Interviewer: What are the two sequences?

The target, a bacterial DNA-binding response regulator, reads: MNPISINLLIIEDSAIIANAYKNILKEISNVSFNVTFAKDCDEAVQKIQRIKAQLILLDLQLPISKNERFICGEDLGLLIRKVMPNAKILILTSVTDQARVQSIINEIRPEGFMIKSDIDGVELKNAILQTLKGKIYYSKTIEGYTRKTYANRVVIDDFDRQILYHLSMGEKTKDLSNYIPLSTRAIEVRKTKLKNLLDTKNNKNFNLVKEAKKLGFI

The starting minibinder, our first template, reads: GLSYFDIVRIYIRIEDIARRSSNRKVKKLFRRFRNKLDRRFNFDGSFDEDDPEQLKELAKVARTFLKKIQKAAKNDDDDDDDDDDDDDDD

Modelled complex:
């Protein structure tokens, strides 16, 4: 009996993780996977626009694009939904919280969503198989987040995400205009808005990058 | 026995620590760890997960960096305050 042929795109910057996926795919004997890899945002954007995939394994934590247009894997998820609306998306992430999970589910609507720290071969294999069938497969931690009510959802745009990302990498605000197509003044206005938005208790020790990481924006 | 996925879990813990931290020392350790892995491992599948010696070497590297990065992150828990907006007024 001939195996079913599936075009699969893996967006992952870590060779050790990418090899883990390859090993799991070999254990699925009834499917022949035509696997394409993308190691960073630039490769991912090119391949999303050039190939057709039925399943995409998407890591949310990728190196910033050399073109400085993409900050994180969420931007790639939105691009996939625009360019390949019928593709199944399995998101794997190292870092997240309830607000970020809700935002991803509302905006990207992934079929699969897992925390990387919970990965074992059996669960990952099941996630891939269920996602291919079009079934929703969320890990236990992610399911818990989907059941909780989040009364005040914080919404930030792409430029806000870029500001937070570069600050998290140690860049100074005065240098951000080298990476983001905004004036230094526009960046400072946005940074102040982000502080006001995220510092709901006027904490003396408020740290914008620390709070953004806690909330999962970076 | 030691499995490839045991080592993958150690890598994921190291990555989590590095991505949550704003500490430059932690980020440097993670880059060194990634570079060391890249020299021993690549996307072409040259790593043989069935070779016990390759697994032992990889696990030793991973455990060493986990200890280093945990220590750096613990000693610098206050480094998150160094990302204060005062640097942005320049």
């Amino acid at each position: 009996m001939n195996p079913i042929s599936i075009n699969l795109l893996i967006i992952e910057d870590s060779a050790i993780i990418a090899n883990a996926y390859k090993n799991i795919l070999k254990e699925i004997s009834n499917v022949s996977f035509n696997v394409t890899f993308a190691k960073d945002c630039d490769e991912a954007v090119q391949k999303i626009q050039r190939i057709k995939a039925q399943l995409i394994l998407l890591d949310l934590q990728l190196p910033i694009s050399k073109n400085e247009r993409f900050i994180c894997g969420e931007d790639l998820g939105l691009l996939i939904r625009k360019v390949m609306p019928n593709a199944k998306i399995l998101i794997l992430t190292s870092v997240t919280d309830q607000a970020r999970v809700q935002s991803i589910i509302n905006e990207i609507r992934p079929e699969g969503f897992m925390i990387k720290s919970d990965i074992d071969g059996v669960e990952l294999k099941n996630a891939i198989l269920q996602t291919l069938k079009g079934k929703i497969y969320y890990s236990k931690t992610i399911e818990g987040y989907t059941r909780k009510t989040y009364a005040n959802r914080v919404v930030i745009d792409d430029f806000d995400r870029q500001i937070l990302y570069h600050l998290s990498m140690g860049e100074k605000t005065k240098d951000l205009s080298n990476y983001i197509p905004l004036s230094t003044r526009a960046i400072e206005v946005r940074k102040t808005k982000l502080k006001n938005l995220l510092d709901t208790k006027n904490n003396k020790n408020f740290n914008l990058v620390k709070e953004a990481k806690k909330l999962g924006f970076i | 026995g030691l499995s490839y996925f045991d080592i993958v879990r150690i890598y994921i813990r190291i990555e989590d620590i590095a991505r949550r931290s704003s500490n430059r020392k932690v980020k440097k350790l993670f880059r060194r760890f990634r570079n060391k892995l890249d020299r021993r491992f690549n996307f072409d599948g040259s790593f043989d997960e069935d070779d016990p010696e390759q697994l032992k070497e990889l696990a030793k590297v991973a455990r060493t960096f986990l200890k280093k990065i945990q220590k750096a992150a613990k000693n610098d828990d206050d480094d998150d305050d160094d990302d204060d907006d005062d640097d942005d007024d320049d």

Where do they meet?

Designer: The binder's first helix lies against a target helix bearing Ile16, Ile17 and Ala20. Nearby target loops supply charges, including Asp13 and Asp120, alongside helical Lys116. Structures and binding outcomes alike are in silico predictions, not measurements.

Interviewer: What happens to binding in the E15R+S21R mutant?

Designer: It is predicted to go down. Binder Glu15 pairs with target Lys116 and hydrogen-bonds to Ser94, despite nearby acids. Arginine instead bridges to target Glu12, Asp13 and Asp59, but faces Lys116, and binder Arg34 loses its bonds to Asp13. The arginines may compete. Binder position 21 makes no lasting contact either way.

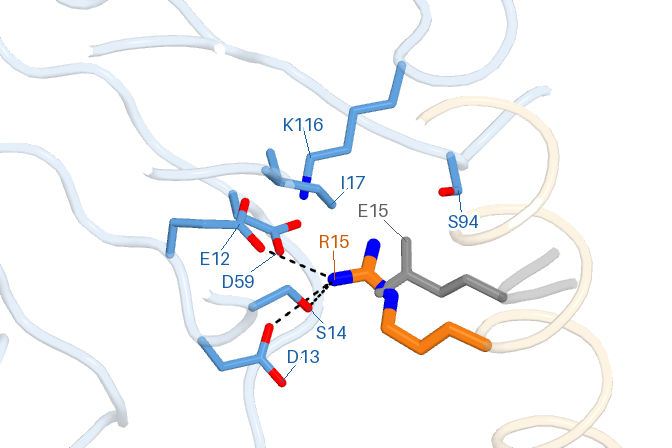
E15R, with the old side chain gray, the new one orange, and target residues including Asp13, Asp59 and Lys116 blue. Dashes in these pictures mark polar contacts in a single prediction; the discussion ignores those that don't recur across predictions.

Interviewer: Is D80N+D85N an upgrade?

Designer: No, more of a predicted sidegrade, so the template stays. Both mutations remove charge from the binder's acidic tail, at positions that engage the target neither before nor after.

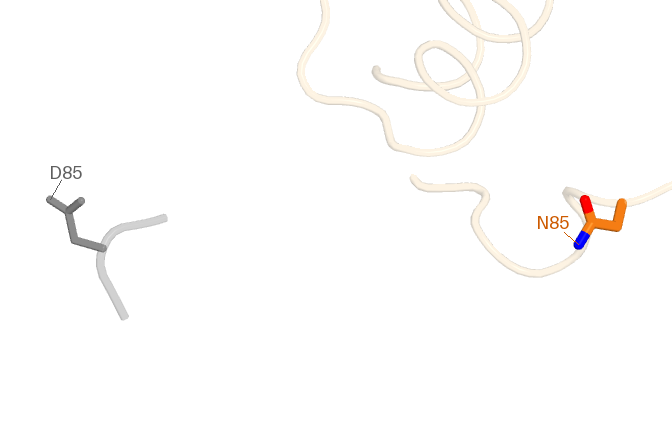
D85N, with the old binder laid onto the new pose and no target residue close enough to draw.

Interviewer: Does R34F+L37R compromise recognition of the target?

Designer: Yes, severely in the prediction, which finds no reliable placement. Binder Arg34 forms a salt bridge with target Asp13 that phenylalanine cannot make, and L37R puts a charge near the target's greasy Ile16. Either could be responsible.

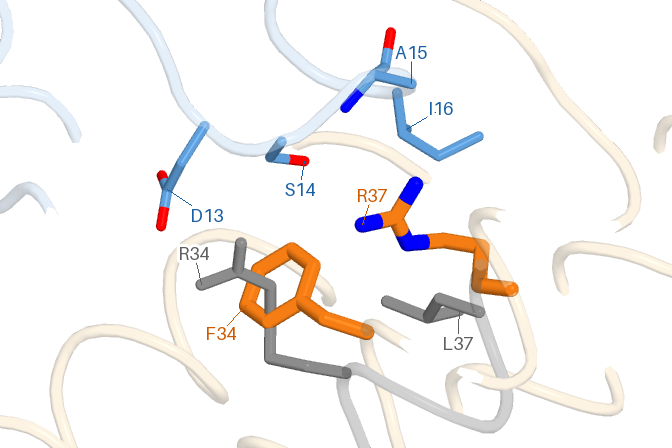
R34F+L37R with target Asp13, Ser14, Ala15 and Ile16.

Interviewer: What happens to binding with I7L+F41Y?

Designer: It is expected to fall. Binder Leu7 rests more fully against target Ile16, but Tyr41 loses the phenylalanine's contact with target Asn19. These small changes don't clearly explain the decline.

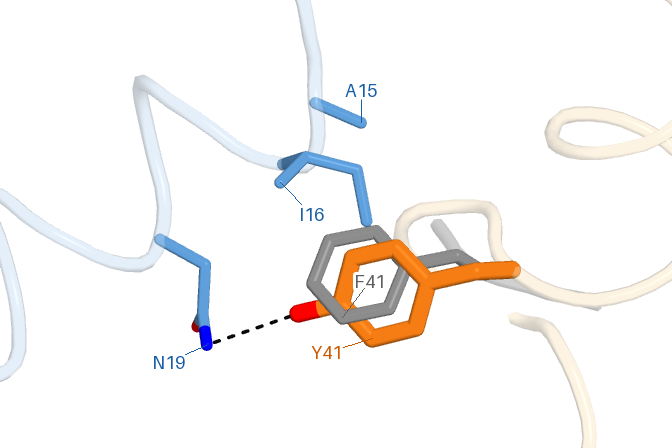
F41Y with target Ala15, Ile16 and Asn19.

Interviewer: Is F5L+I7L+Y11E+D84E an upgrade?

Designer: No, a predicted downgrade. Binder Phe5 covers a target patch around Ala20, Ile24 and Ile119, whereas leucine only grazes Gly121. Binder Glu11 keeps the hydrogen bond to target Ser14 but leaves Ile16, and binder Glu15 loses target Ser94. Lost nonpolar coverage may outweigh the closer fit of binder Leu7 against Ile16. The tail mutation adds no contact.

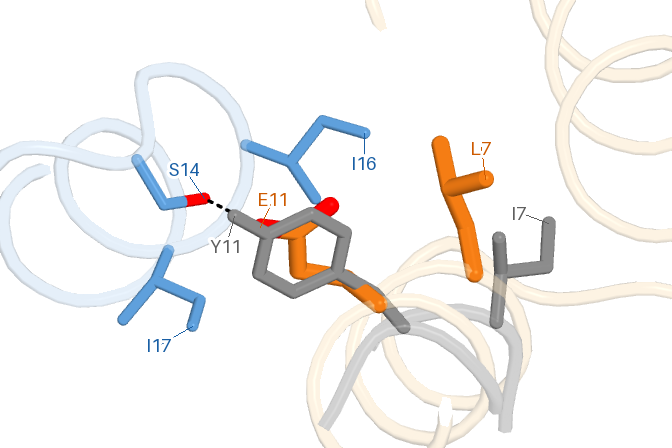
Y11E+I7L with target Ser14, Ile16 and Ile17.

Interviewer: Does Y4M+V8L+R9P+E49M help or compromise recognition?

Designer: Modelled recognition is compromised. The pose shifts, and although the binder's Met4, Leu8 and Met49 all touch the target helix, the hydrogen bonds from positions 4 and 49 disappear. So do binder Arg9's bonds to target Asp120 and the Ile119 backbone. Proline may also distort the binder's helix.

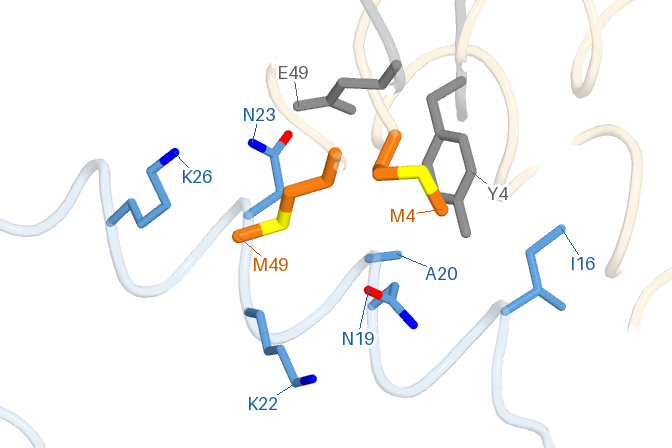
Y4M+E49M with target Ile16, Asn19, Asn23 and Lys26.

Interviewer: What happens to binding in the Y4F+E15R mutant?

Designer: It goes down in the prediction. Binder Phe4 lacks the hydroxyl that bonds to the target's Ile16 backbone. Binder Arg15 again reaches the acidic cluster beside target Lys116, and again binder Arg34 loses its bonds to Asp13, which supports the idea of competition.

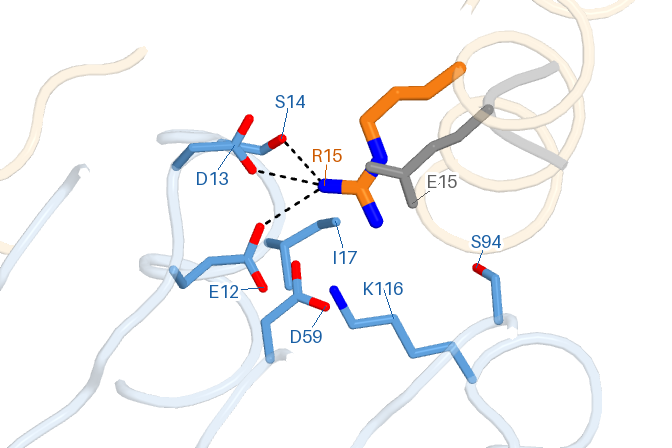
E15R with target Glu12, Asp13, Asp59 and Lys116.

Interviewer: Is R9M+Y11L+D16G+D80Q an upgrade?

Designer: No, a large predicted downgrade, with no dependable bound structure. The binder gives up the groups that bond to target Ile119, Asp120 and Ser14, and glycine may loosen its first helix. Its position 80 has no stable contact to lose.

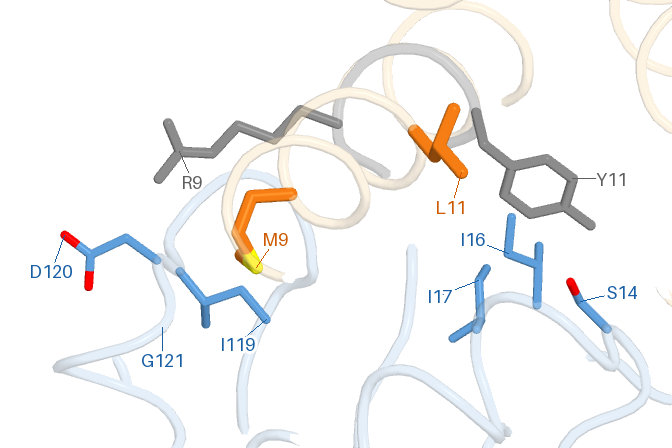
Y11L+R9M with target Ser14, Ile16, Ile119 and Asp120.

Interviewer: How does Y4H+F5L+I12M+D85E affect recognition?

Designer: Predicted recognition is badly compromised. Binder His4 loses target Ile16, binder Leu5 holds nothing consistently, and binder Met12 keeps target Ile17 and Lys116 but drops Ser117. The tail position stays uninvolved. Thinner packing along the first helix is the probable cause.

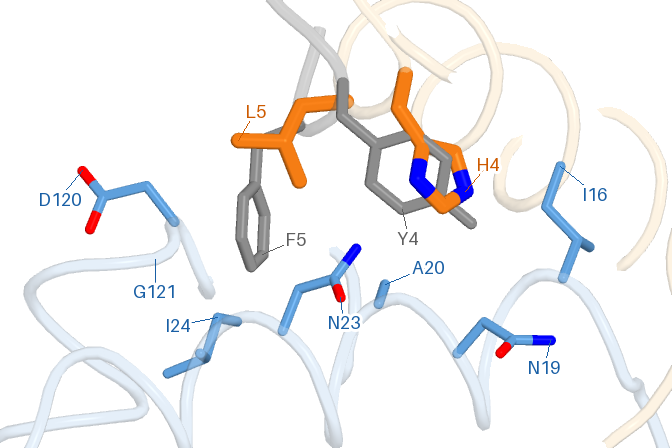
Y4H+F5L with target Ile16, Ala20, Ile24 and Gly121.

Interviewer: What happens to binding with F5M+Y11F+K27L+E49P?

Designer: It is predicted to rise sharply, and this mutant becomes the template. Yet the mutated residues touch less. Binder Met5 keeps only target Asp120, Phe11 only target Ile16, and Pro49 meets target Asn23 without the old hydrogen bond. Binder position 27 remains out of contact.

The pose shifts, however. Binder Val8 settles onto target Ala20, while binder Phe43 gains target Ile16 and a backbone hydrogen bond to Asn19, though some other contacts go. Better overall seating may explain the gain, but no single mutation can take the credit.

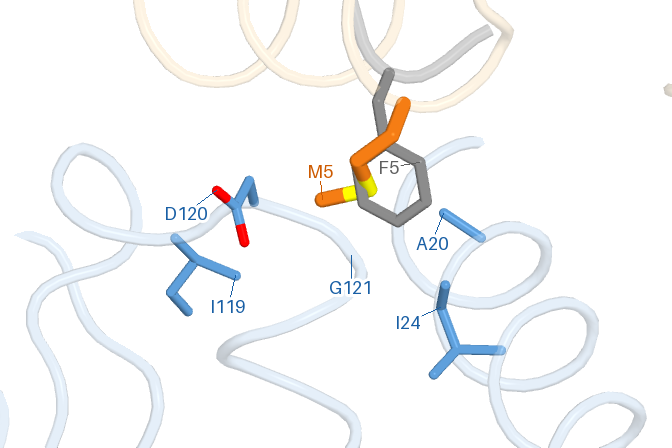
F5M with target Ala20, Ile24, Ile119 and Asp120.

Interviewer: Is V8F+R9L+E15G+D16S an upgrade on that template?

Designer: No, a steep computed downgrade, and the binder's placement becomes uncertain. Its side chains can no longer bond to the target's Ile119 backbone or pair with Lys116. Phenylalanine may also crowd the space that binder Val8 fills against the target helix.

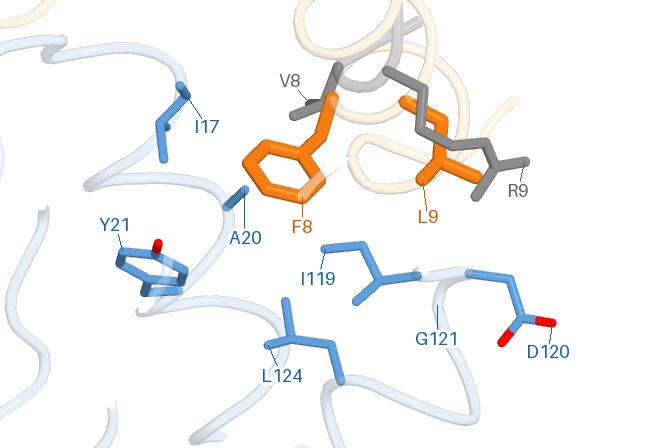
V8F+R9L with target Ile17, Ala20, Ile119 and Asp120.

Interviewer: Does F11G+F43Y compromise recognition?

Designer: Yes, predicted recognition suffers greatly. Glycine removes the binder's Phe11 ring from target Ile16. In a shifted pose, binder Tyr43 bonds to the target backbone from Glu12 to Ser14 but also leaves Ile16, as does binder Val8. The new hydrogen bonds apparently cannot repay the lost packing.

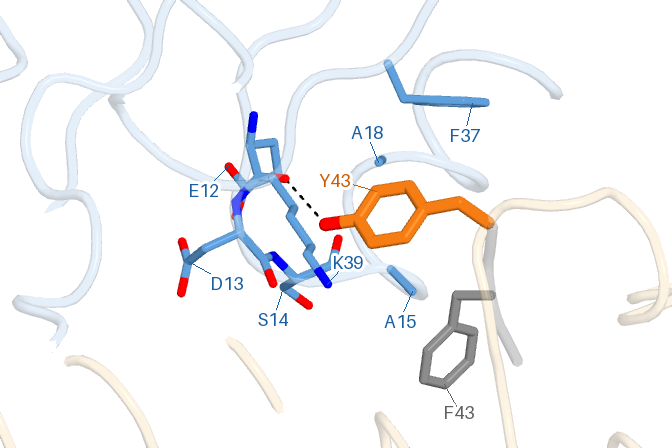
F43Y with target Glu12, Asp13, Ser14 and Phe37, the old binder laid onto the new pose.

Interviewer: What happens to binding in the M5K+R9Y+R20E+F47Y mutant?

Designer: It is expected to drop a long way, and no trustworthy pose emerges. Binder Arg20 and Phe47 only brush the target in the template. Likelier causes are losing Arg9's bond to target Ile119, or placing lysine near a largely nonpolar patch.

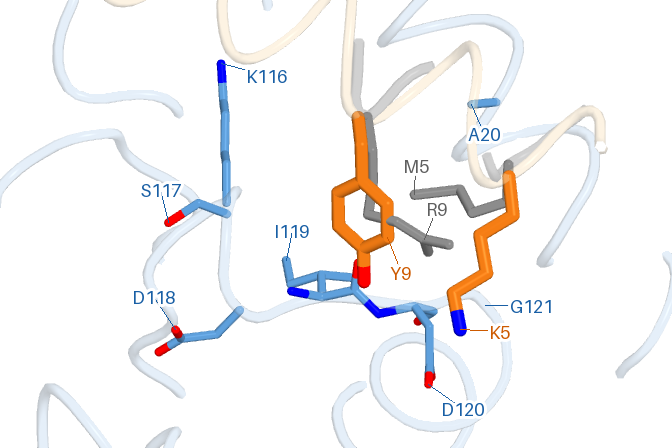
R9Y+M5K with target Ala20, Ile119 and Asp120, the mutant laid onto the template's pose.

Interviewer: Is Y4F+V8A an upgrade?

Designer: Yes, a predicted upgrade, and it becomes the template. Binder Phe4 trades a hydrogen bond to target Asn19 for packing, and binder Phe43 loses its backbone bond there. Binder Ala8 only skims the surface, but Met5 now reaches target Ala20, Tyr21 and Gly121. A smaller neighbour may let methionine settle in. Y4F also appears in a losing mutant with E15R, so its own contribution is unresolved.

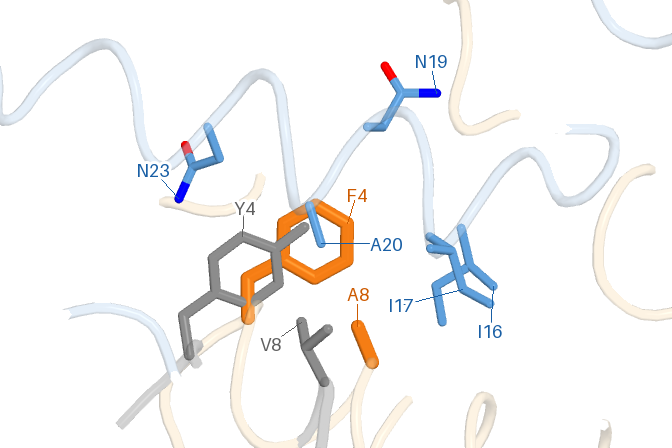
Y4F+V8A with target Ile16, Asn19, Ala20 and Asn23.

Interviewer: Does M5F+R34E help or compromise recognition?

Designer: It compromises computed recognition. Binder Phe5 touches more than methionine does, adding target Ile119, Asp120 and Leu124, but binder Phe4 and Leu58 come off target Ile16. Meanwhile, R34E turns a salt bridge with target Asp13 into a meeting of like charges. That repulsion could mask any benefit from the ring.

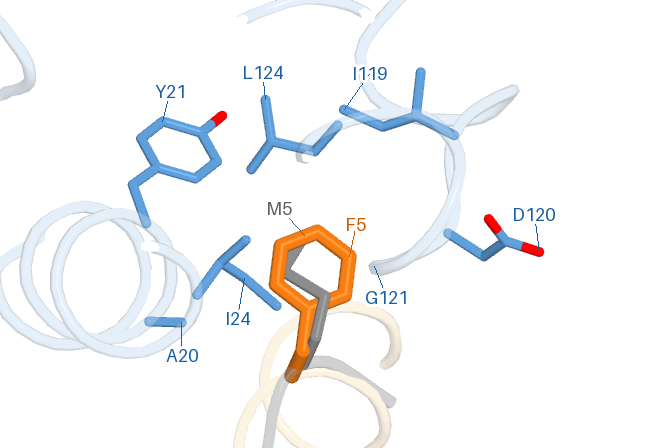
M5F with target Ala20, Tyr21, Ile24 and Leu124.

Interviewer: What happens to binding with R9V+F43A+P49Y+L58F?

Designer: Predicted binding falls sharply, leaving no convincing pose. Valine cannot reproduce binder Arg9's hydrogen bond, and alanine removes the ring lying on target Ala15, Ile16 and Asn19. The bulkier residues at binder positions 49 and 58 might also crowd target Asn23 and Ile16.

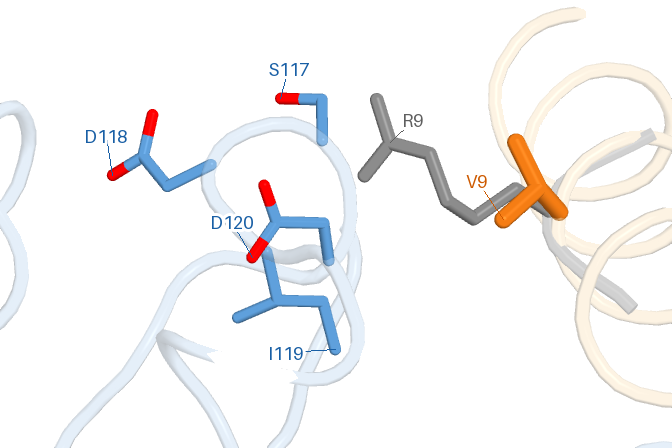
R9V with target Ser117, Asp118, Ile119 and Asp120.

Interviewer: Is E15R+R31K+R34E+F43N an upgrade?

Designer: No, a major predicted downgrade. Binder Arg15 reaches the target's acids but still faces Lys116. Binder Glu34 and Lys31 hold nothing, and Asn43 scarcely reaches target Ala15 and Ile16. As the pose shifts, binder Met5 loses target Ile24 and binder Arg9 slips off Asp120. With Arg34 gone, competing arginines cannot explain this one.

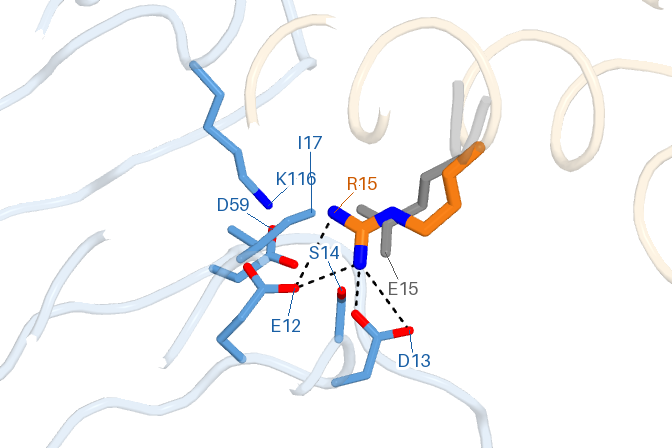
E15R with target Glu12, Asp13, Asp59 and Lys116.

Interviewer: Which design comes out best overall?

Designer: The one carrying F5M+Y11F+K27L+E49P and then Y4F+V8A. It is predicted to bind far better than the start, with a confidently modelled interface.

Its sequence is: GLSFMDIARIFIRIEDIARRSSNRKVLKLFRRFRNKLDRRFNFDGSFDPDDPEQLKELAKVARTFLKKIQKAAKNDDDDDDDDDDDDDDD

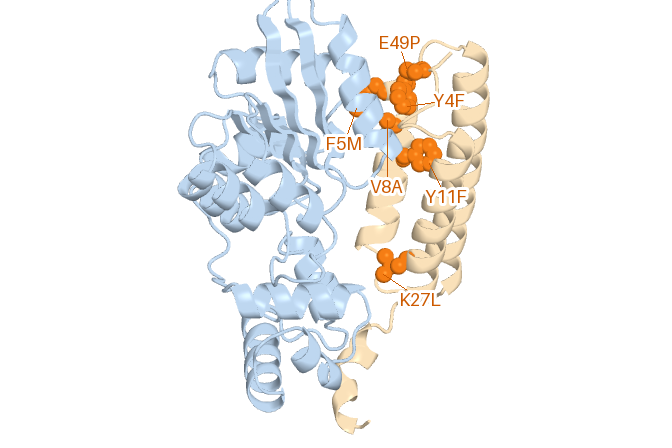
The whole final complex, with the target pale blue, the binder pale orange, and side chains that differ from the start as orange spheres.

Interviewer: What does this target want from a binder?

Designer: The predictions favor nonpolar cover for the target helix from Ala15 to Ile24. The binder's Phe4, Phe11, Phe43 and Leu58 surround target Ile16, its Ile12 covers target Ile17, and its Pro49 meets target Asn23. Methionine at binder position 5, with a small residue at 8, suits the patch around target Ala20 and Tyr21.

Around that core, they favor binder Arg9 for the target's Ile119 backbone, binder Arg34 for target Asp13, and binder Glu15 for target Lys116. Every mutant replacing one of these fares worse, though always alongside other mutations.

They argue against mutants with leucine at binder position 5, arginine at 15, no ring at 11 or 43, or glycine or proline within the first helix. Extra salt bridges or hydrogen bonds do not ensure better predicted binding when existing contacts are lost.